Scientist: The target is an XRE family transcription factor from Azospirillum: MTDEDIARQIAEDPDAPPDLSDAPPELVRVIHPPGGVNVRGIRAKLDLTQEEFAGRFGFSVNHLRDWEQGRTQPDASTQILLLVIEREPELVAAVVAQKSVGWSA

The starting nanobody is: EVQLVESGGGVVQPGGSLRLSCAASGSAFSDYYLAWYRQAPGKQRELVALIDTDGSTTSADSVKGRFTISRVNAKDTVYLQMNSLRPEDTALYYCYMLWITEIAAFFYWGQGTLVTVSS

The two are predicted to dock like this:
């Protein structure tokens, strides 16, 4: 699915984003942000050091440092994963622990 | 549109058992991470158990050995078998589904089913 496909799906539902405030079931969509993901902000919200964050979610600590310093950017799929981590850190950590493999591809 | 319907909650004595079910409507159920969360009064919602697309499971330490998550993809249903129930397991239990792609993530919550463990 491309960014254009996602934008089209959103545009083709003009009556609303799903009503996320009222009741389950809820649909929450996470869209690749055009300006990039605030990696440092996500890590800070979880109160983790770079080493702890990288270890918990299966990232290279060197990649994480480069992203936070602005030397490189995570690829699109990694940016989506970071947004999922922000919302559901316990779930992502459990999957990483279960697989003994990082999410970074 | 995906809809989640939980069932199986109720009142049970300590040491008893319950089986929660969550029926999903929609396509591609086998591609989803499935989980049960719970929220007790005055507490934050917590992950109870998770089952991956390949059937691998993880449980919270507080329920390990007592609760078992399972999925039957042919029925679009995820289950939580709860044994040896304790008063501290009293909570609203939520079914949860996650679908993640390279460019989007979709999160689905059930409305919850109440489990009360009391003497």
């Amino acid at each position: 699915m491309t960014d254009e496909d996602i934008a089209r799906q959103i545009a083709e539902d003009p009556d609303a984003p799903p009503d996320l405030s009222d009741a389950p079931p809820e649909l929450v969509r996470v869209i690749h942000p055009p300006g990039g993901v605030n990696v440092r902000g996500i890590r800070a919200k979880l109160d983790l050091t770079q080493e702890e964050f990288a270890g918990r979610f299966g990232f290279s600590v060197n990649h994480l440092r480069d992203w936070e310093q602005g030397r490189t950017q995570p690829d699109a799929s990694t940016q989506i994963l970071l947004l999922v981590i922000e919302r559901e850190p316990e779930l992502v950590a459990a999957v990483v622990a279960q697989k003994s493999v990082g999410w970074s591809a | 549109e995906v809809q989640l319907v939980e069932s199986g909650g109720g009142v049970v004595q300590p040491g008893g058992s319950l089986r929660l079910s969550c029926a999903a409507s929609g396509s591609a159920f086998s591609d989803y991470y499935l989980a049960w969360y719970r929220q007790a009064p005055g507490k934050q919602r917590e992950l109870v158990a998770l089952i991956d697309t390949d059937g691998s499971t993880t449980s919270a330490d507080s329920v390990k050995g007592r609760f078992t998550i399972s999925r039957v993809n042919a029925k679009d249903t995820v289950y939580l078998q709860m044994n040896s129930l304790r008063p501290e397991d009293t909570a609203l239990y939520y079914c949860y589904m996650l679908w993640i792609t390279e460019i989007a993530a979709f999160f689905y919550w059930g409305q919850g089913t109440l489990v009360t463990v009391s003497s």

What is the site like?

Colleague: The target offers a strand from Val28 to Ile31, the loop before it, and helical surface where hydrophobic Ile80, Val84, Leu91 and Val95 lie among polar residues. Numbering is sequential along each chain, without an antibody scheme. All structures and outcomes here are computed, not measured. The starting nanobody has no reliable placement on the target.

Scientist: Would Y96F/L98Y, in CDR3, be expected to raise or lower binding?

Colleague: Lower it, most likely. One position loses a hydroxyl and the other gains an aromatic ring, but neither design is placed reliably enough to show why that hurts.

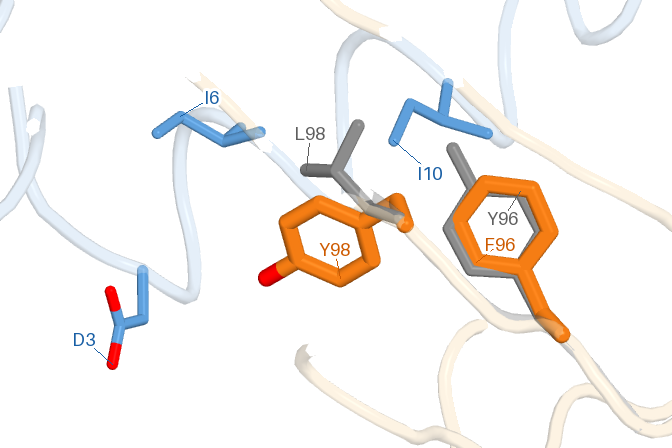
Y96F/L98Y near target Asp3, Ile6 and Ile10, with old side chains gray, new ones orange and target residues blue. The close-ups each come from a single predicted structure, whose polar contacts are dashed; the discussion ignores those that don't recur across predictions.

Scientist: Would the Y33Q/E102R mutant bind less well than the baseline, our best so far?

Colleague: Yes, less well, by prediction. CDR1 loses a ring and a CDR3 charge is reversed, with no trustworthy contacts to interpret.

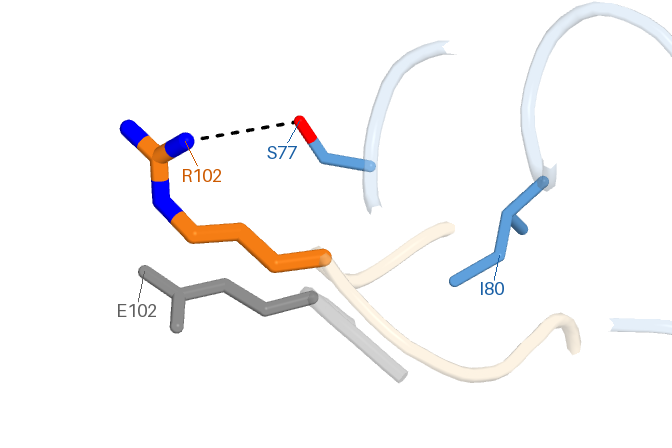
E102R with target Ser77 and Ile80.

Scientist: With E102D/F107H, is binding tightened or loosened?

Colleague: Loosened, by the look of the prediction. In CDR3 an acid shortens and a ring becomes more polar. Placement remains uncertain, so the cause does too.

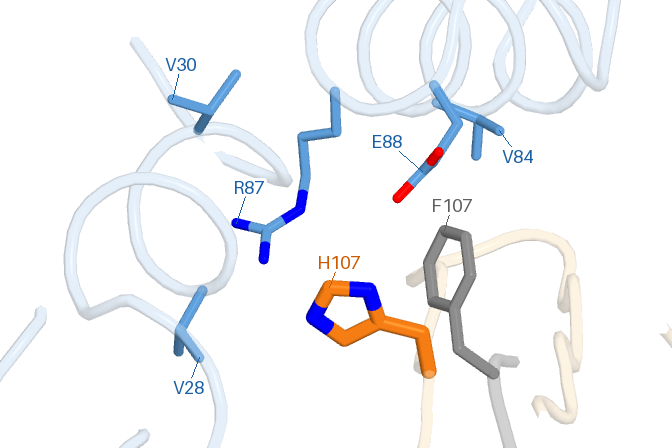
F107H among target Val28, Val30, Val84, Arg87 and Glu88.

Scientist: Does Y33F/Y96S/F107W tend to improve or spoil binding?

Colleague: It tends to spoil predicted binding. CDR1 loses a hydroxyl, while CDR3 loses one ring and enlarges another. Again, no dependable structure explains it.

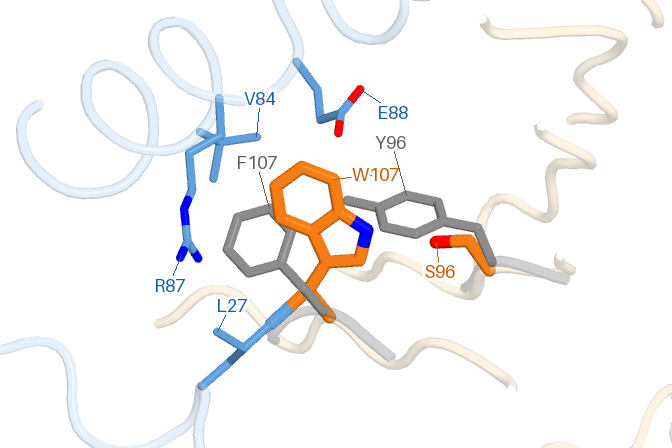
F107W and Y96S with target Leu27, Val84, Arg87 and Glu88.

Scientist: Would S56F/I103Y raise or lower binding?

Colleague: Neither; predicted binding is about the same. This mutant does settle into place, with CDR2's Phe56 lying against target Gln98 and hydrogen-bonding to it through the backbone. CDR3's Tyr103 only grazes target His32 and Ile80. The start remains the baseline.

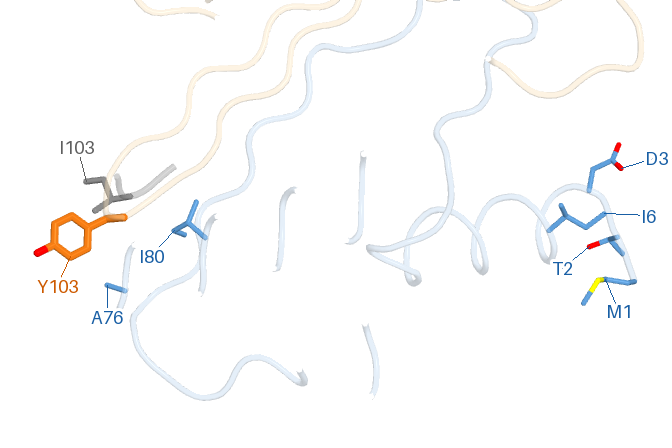
I103Y with target Met1, Asp3, Ile6, Ala76 and Ile80.

Scientist: Would I103D alone bind less well than the baseline?

Colleague: No, it is predicted to bind better, and becomes the baseline. The nanobody now has a defined placement, though its Asp103 only brushes target Val30, Ile31, His32 and Ile80. An acid may suit a lightly contacted position better than a greasy isoleucine, but these contacts don't explain the gain.

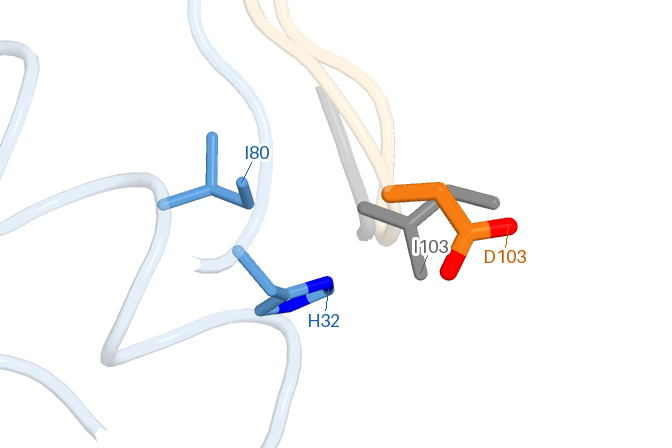
I103D beside target His32 and Ile80.

Scientist: Does T57N/F107Q tighten or loosen binding?

Colleague: It loosens predicted binding greatly, and the placement is lost. In the baseline, the backbone of CDR2's Thr57 bonds to target Gln98. CDR3's Phe107 pairs backbones with target Val28 and rests against Val28, Val30, Val84, Arg87 and Glu88. Polar glutamine may cover those valines poorly, though either change could be responsible.

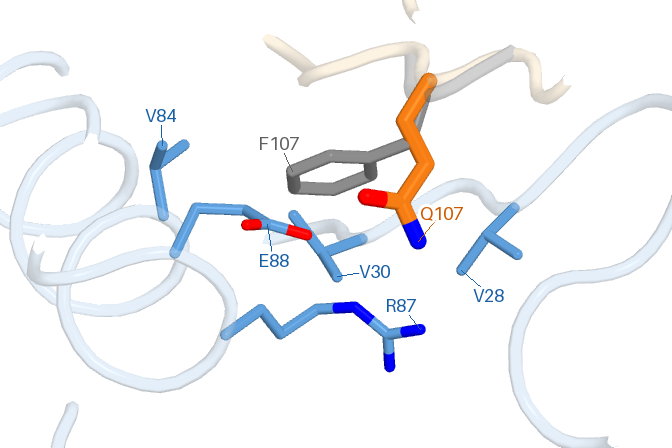
F107Q overlaid on the earlier complex, with target Val28, Val30, Val84, Arg87 and Glu88.

Scientist: Does T58V/E102D/F106K improve or spoil binding?

Colleague: It improves predicted binding, and all three carry forward. In CDR2, Thr58 touches target Ala94 and hydrogen-bonds to Gln98; valine simply packs against both. Binder Asp102 keeps the contact with target Ser77, while binder Lys106 meets target Val30 instead of Leu27 and Arg29.

The nanobody also shifts. Its backbone bonds to target Val28 and Val30 go, its Ala105 pairs with target Ile31, and its Ile100 reaches target Ile80 and Leu81. That new strand alignment may help, but no single change can be credited.

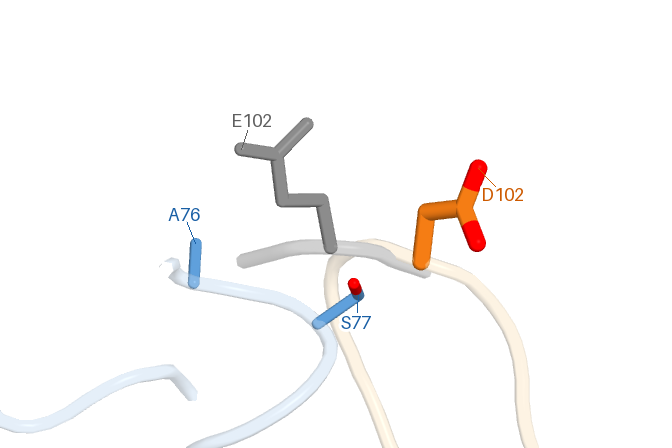
E102D beside target Ala76 and Ser77.

Scientist: Would Y33R/I100L/Y108T be expected to raise or lower binding?

Colleague: Lower it sharply, most likely, leaving no reliable placement. Three baseline contacts are disturbed together: binder Tyr33 on target Val95 and Trp103, binder Ile100 on target Ile80, Leu81 and Trp103, and binder Tyr108 on target Val28. Added charge, different branching or a smaller side chain could each fit those nonpolar partners poorly.

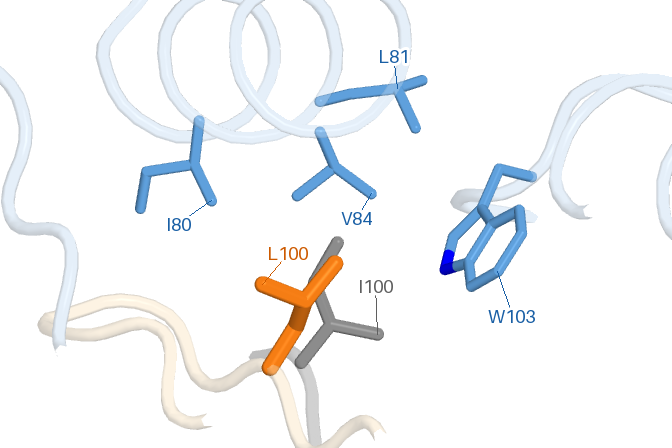
I100L overlaid on the earlier complex, with target Ile80, Leu81, Val84 and Trp103.

Scientist: Would Y33W/A105Y bind less well than the baseline?

Colleague: Yes, less well in the prediction. Binder Trp33 keeps tyrosine's partners and adds target Leu91. Binder Tyr105 reaches target Val28, Ile80, Leu83 and Val84, but its backbone pairs with Val28 where alanine's pairs with Ile31. The nanobody moves, and its Phe107 loses a backbone bond to target Arg29. The added bulk may cost more in strand pairing than it earns in packing.

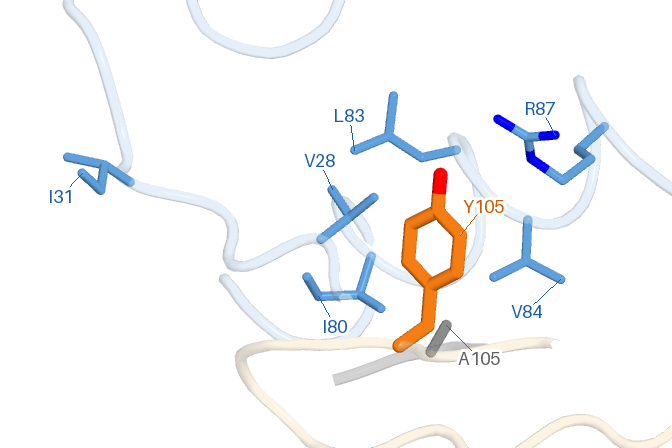
A105Y among target Val28, Ile31, Ile80, Leu83 and Val84.

Scientist: With Y33G/S56P, is binding tightened or loosened?

Colleague: Greatly loosened, as modelled, with no settled placement. Glycine removes the ring covering target Val95 and Trp103, while proline stiffens CDR2 where serine merely skims target Gln98. The lost ring is a plausible cause, but isn't tested alone.

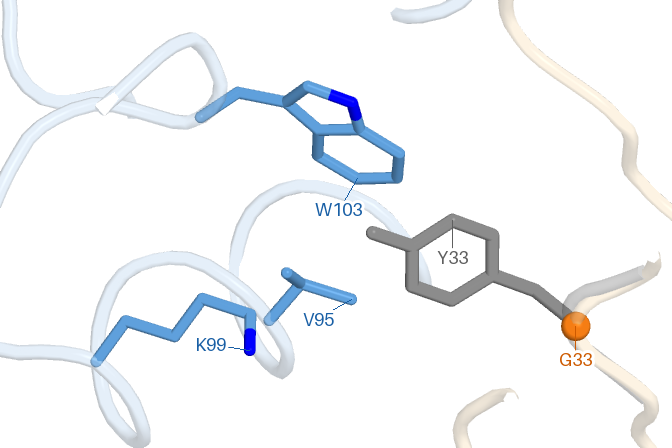
Y33G overlaid on the earlier complex, with target Val95, Lys99 and Trp103.

Scientist: Does D52M/F107I tend to improve or spoil binding?

Colleague: It tends to improve computed binding, giving a new baseline. CDR2's Asp52 gives up a salt bridge to target Lys99, and methionine lies along target Val95 and Gln98, which may suit its flexible, nonpolar chain. Binder Ile107 keeps the backbone bond to target Arg29, though it loses the ring's packing on Arg29, Ile31 and Arg87. Meanwhile, binder Tyr96 replaces binder Tyr37 in hydrogen-bonding to target Glu88. The two changes' contributions can't be separated.

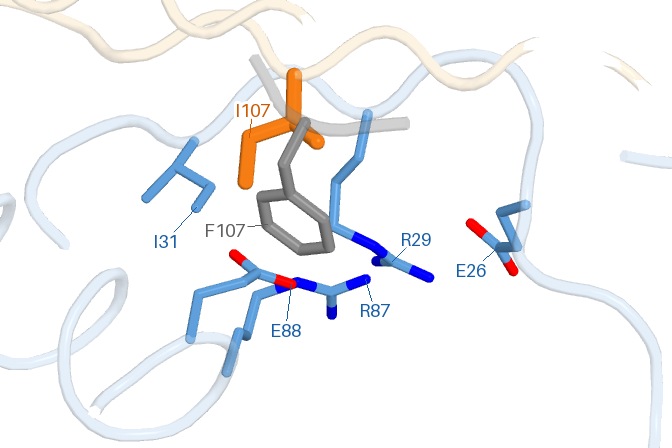
F107I with target Glu26, Arg29, Ile31, Arg87 and Glu88.

Scientist: Would S56D/Y108L raise or lower binding?

Colleague: Raise it, the prediction suggests, so both are kept. Binder Asp56, like serine, hardly meets target Gln98. CDR3's Leu108 rests on target Leu27 instead of tyrosine's partner Val28, and binder Met52 gains contact with target Lys99. The two leucines may fit together well, although the acid could also contribute.

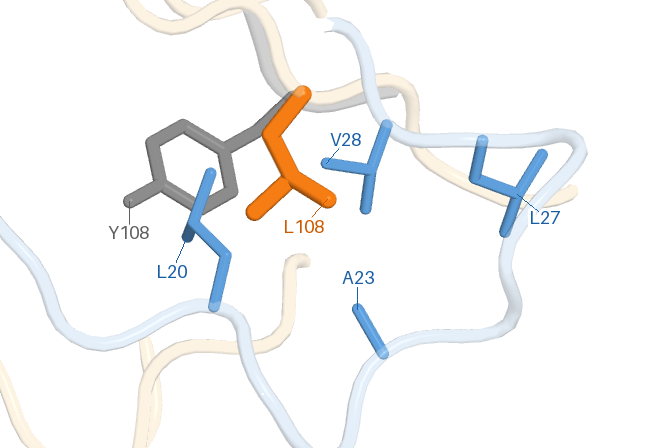
Y108L with target Leu20, Ala23, Leu27 and Val28.

Scientist: Would A35P/Y96R bind less well than that baseline?

Colleague: Yes, far less well, by prediction. Binder Tyr96 hydrogen-bonds to target Glu88 and packs against Glu88 and Leu91; arginine makes a salt bridge to Glu88 but loses the packing. CDR1's Pro35 presses on target Leu91, which alanine only grazes. The nanobody shifts, and its Leu47 loses a backbone bond to target Glu90. The salt bridge apparently can't offset the lost ring, possible strain from proline, or both.

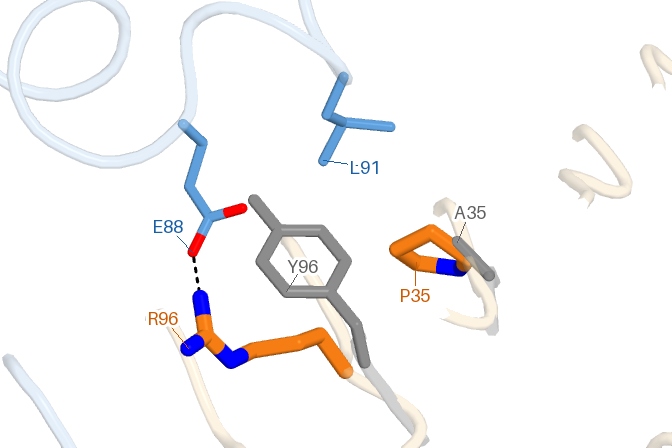
A35P/Y96R beside target Glu88 and Leu91.

Scientist: With Y96W alone, is binding tightened or loosened?

Colleague: Severely loosened in the prediction, and the placement becomes uncertain. So an aromatic ring isn't enough. Tryptophan is larger and lacks the hydroxyl, which suggests that the space by target Glu88 and Leu91 suits tyrosine's shape and hydrogen bond.

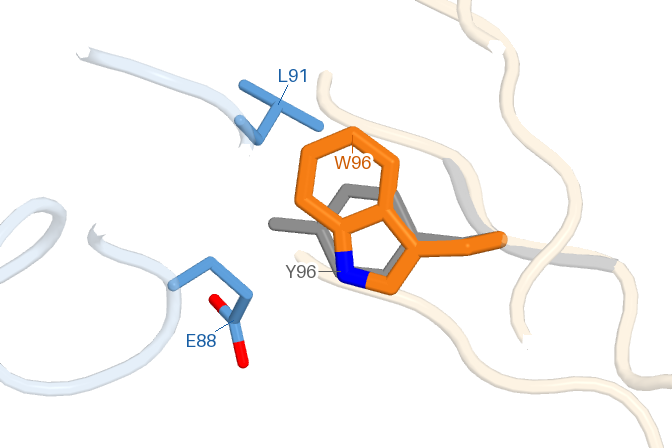
Y96W overlaid on the earlier complex, with target Glu88 and Leu91.

Scientist: Does L98E/T101F/D102Q improve or spoil binding?

Colleague: It badly spoils predicted binding, and no dependable placement remains. Binder Leu98 sits on target Val84, whereas binder Thr101 and Asp102 only skim the surface around target Ile80. Putting a charge against valine is a likely cost, though the other changes may share the blame.

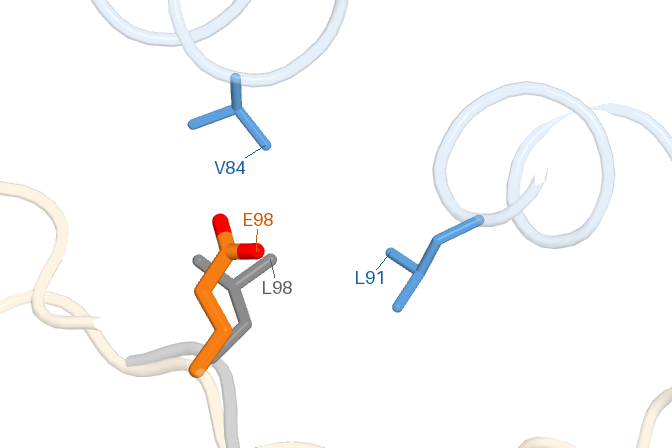
L98E overlaid on the earlier complex, with target Val84 and Leu91.

Scientist: Would Y32N/K106P be expected to raise or lower binding?

Colleague: Lower it a great deal, most likely, with the placement again unresolved. CDR1's Tyr32 lies on target Pro18. Binder Lys106 hydrogen-bonds to that proline's backbone and contacts target Pro18, Leu20 and Val30. Both changes probably weaken the hold on this loop, and proline may also distort the pairing stretch of CDR3.

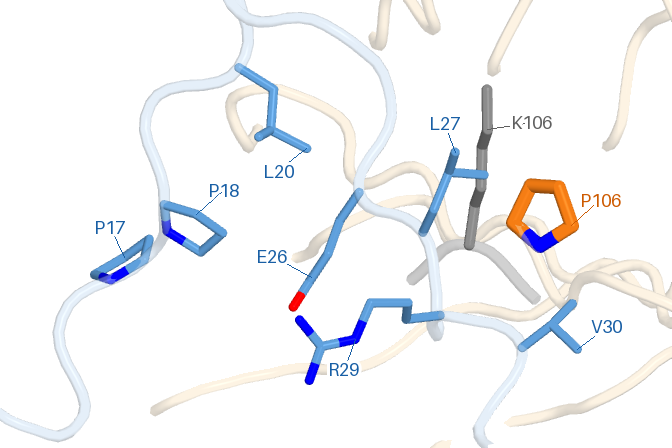
K106P with target Pro17, Pro18, Leu20, Arg29 and Val30.

Scientist: Would D31E/D56P/A104S bind less well than the baseline?

Colleague: No, about as well by prediction, so the baseline stays. Neither acid at binder position 31 makes steady contact, and binder Ser104, like alanine, only brushes target Ile31, His32 and Ile80. Binder Pro56 packs more closely on target Gln98, but target Lys99 loses its contact with binder Met52 and its salt bridge with binder Asp54. Those effects may cancel.

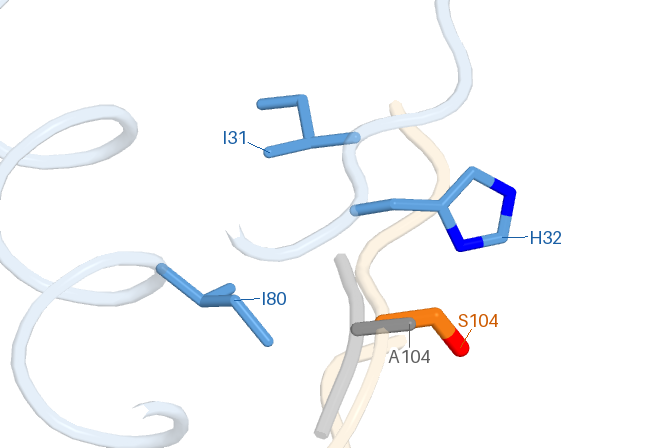
A104S beside target Ile31, His32 and Ile80.

Scientist: Which design is best overall?

Colleague: The one carrying D52M/S56D/T58V/E102D/I103D/F106K/F107I/Y108L, which has a confidently modelled interface and is predicted to bind far better than the start: EVQLVESGGGVVQPGGSLRLSCAASGSAFSDYYLAWYRQAPGKQRELVALIMTDGDTVSADSVKGRFTISRVNAKDTVYLQMNSLRPEDTALYYCYMLWITDDAAKILWGQGTLVTVSS

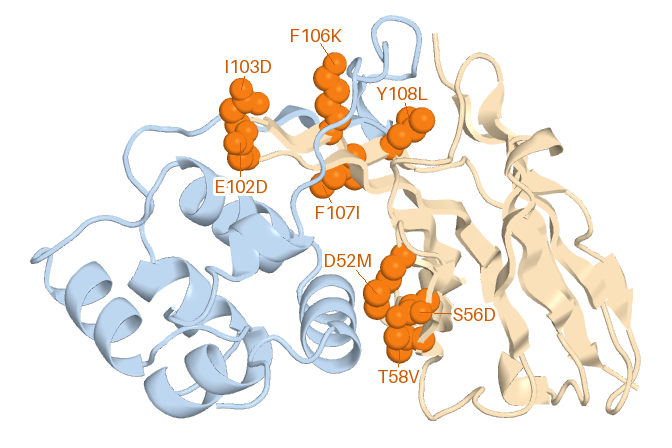
The final complex, with the target pale blue, the binder pale orange and side chains that differ from the start as orange spheres.

Scientist: What does this target want from a binder?

Colleague: The predictions favor backbone pairing along the target's strand, with binder Ala105, Ile107 and Trp109 meeting target Ile31, Arg29 and Leu27 respectively. Alongside, aliphatic binder Leu108 covers target Leu27, while the binder's aromatic Tyr32 and Trp99 and long Lys106 hold the loop around target Pro18.

Over the helices, they favor nonpolar packing: binder Ile100 on target Ile80, Leu98 on target Val84, Leu50 on target Leu91, Tyr33 and Met52 on target Val95, and Val58 on target Gln98. Polar links join binder Tyr96 to target Glu88, and binder Asp54 to target Lys99. Aspartate is preferred to isoleucine at binder position 103, despite little contact.

The clearest thing to avoid is tryptophan in place of binder Tyr96. Less certainly, since the changes come in groups, the predictions argue against removing the binder's rings at 32 and 33, or adding charge at 98, bulk at 105, or proline at 35 or 106. They seem to reward preserved strand pairing and fitted hydrophobic side chains more than extra contacts alone.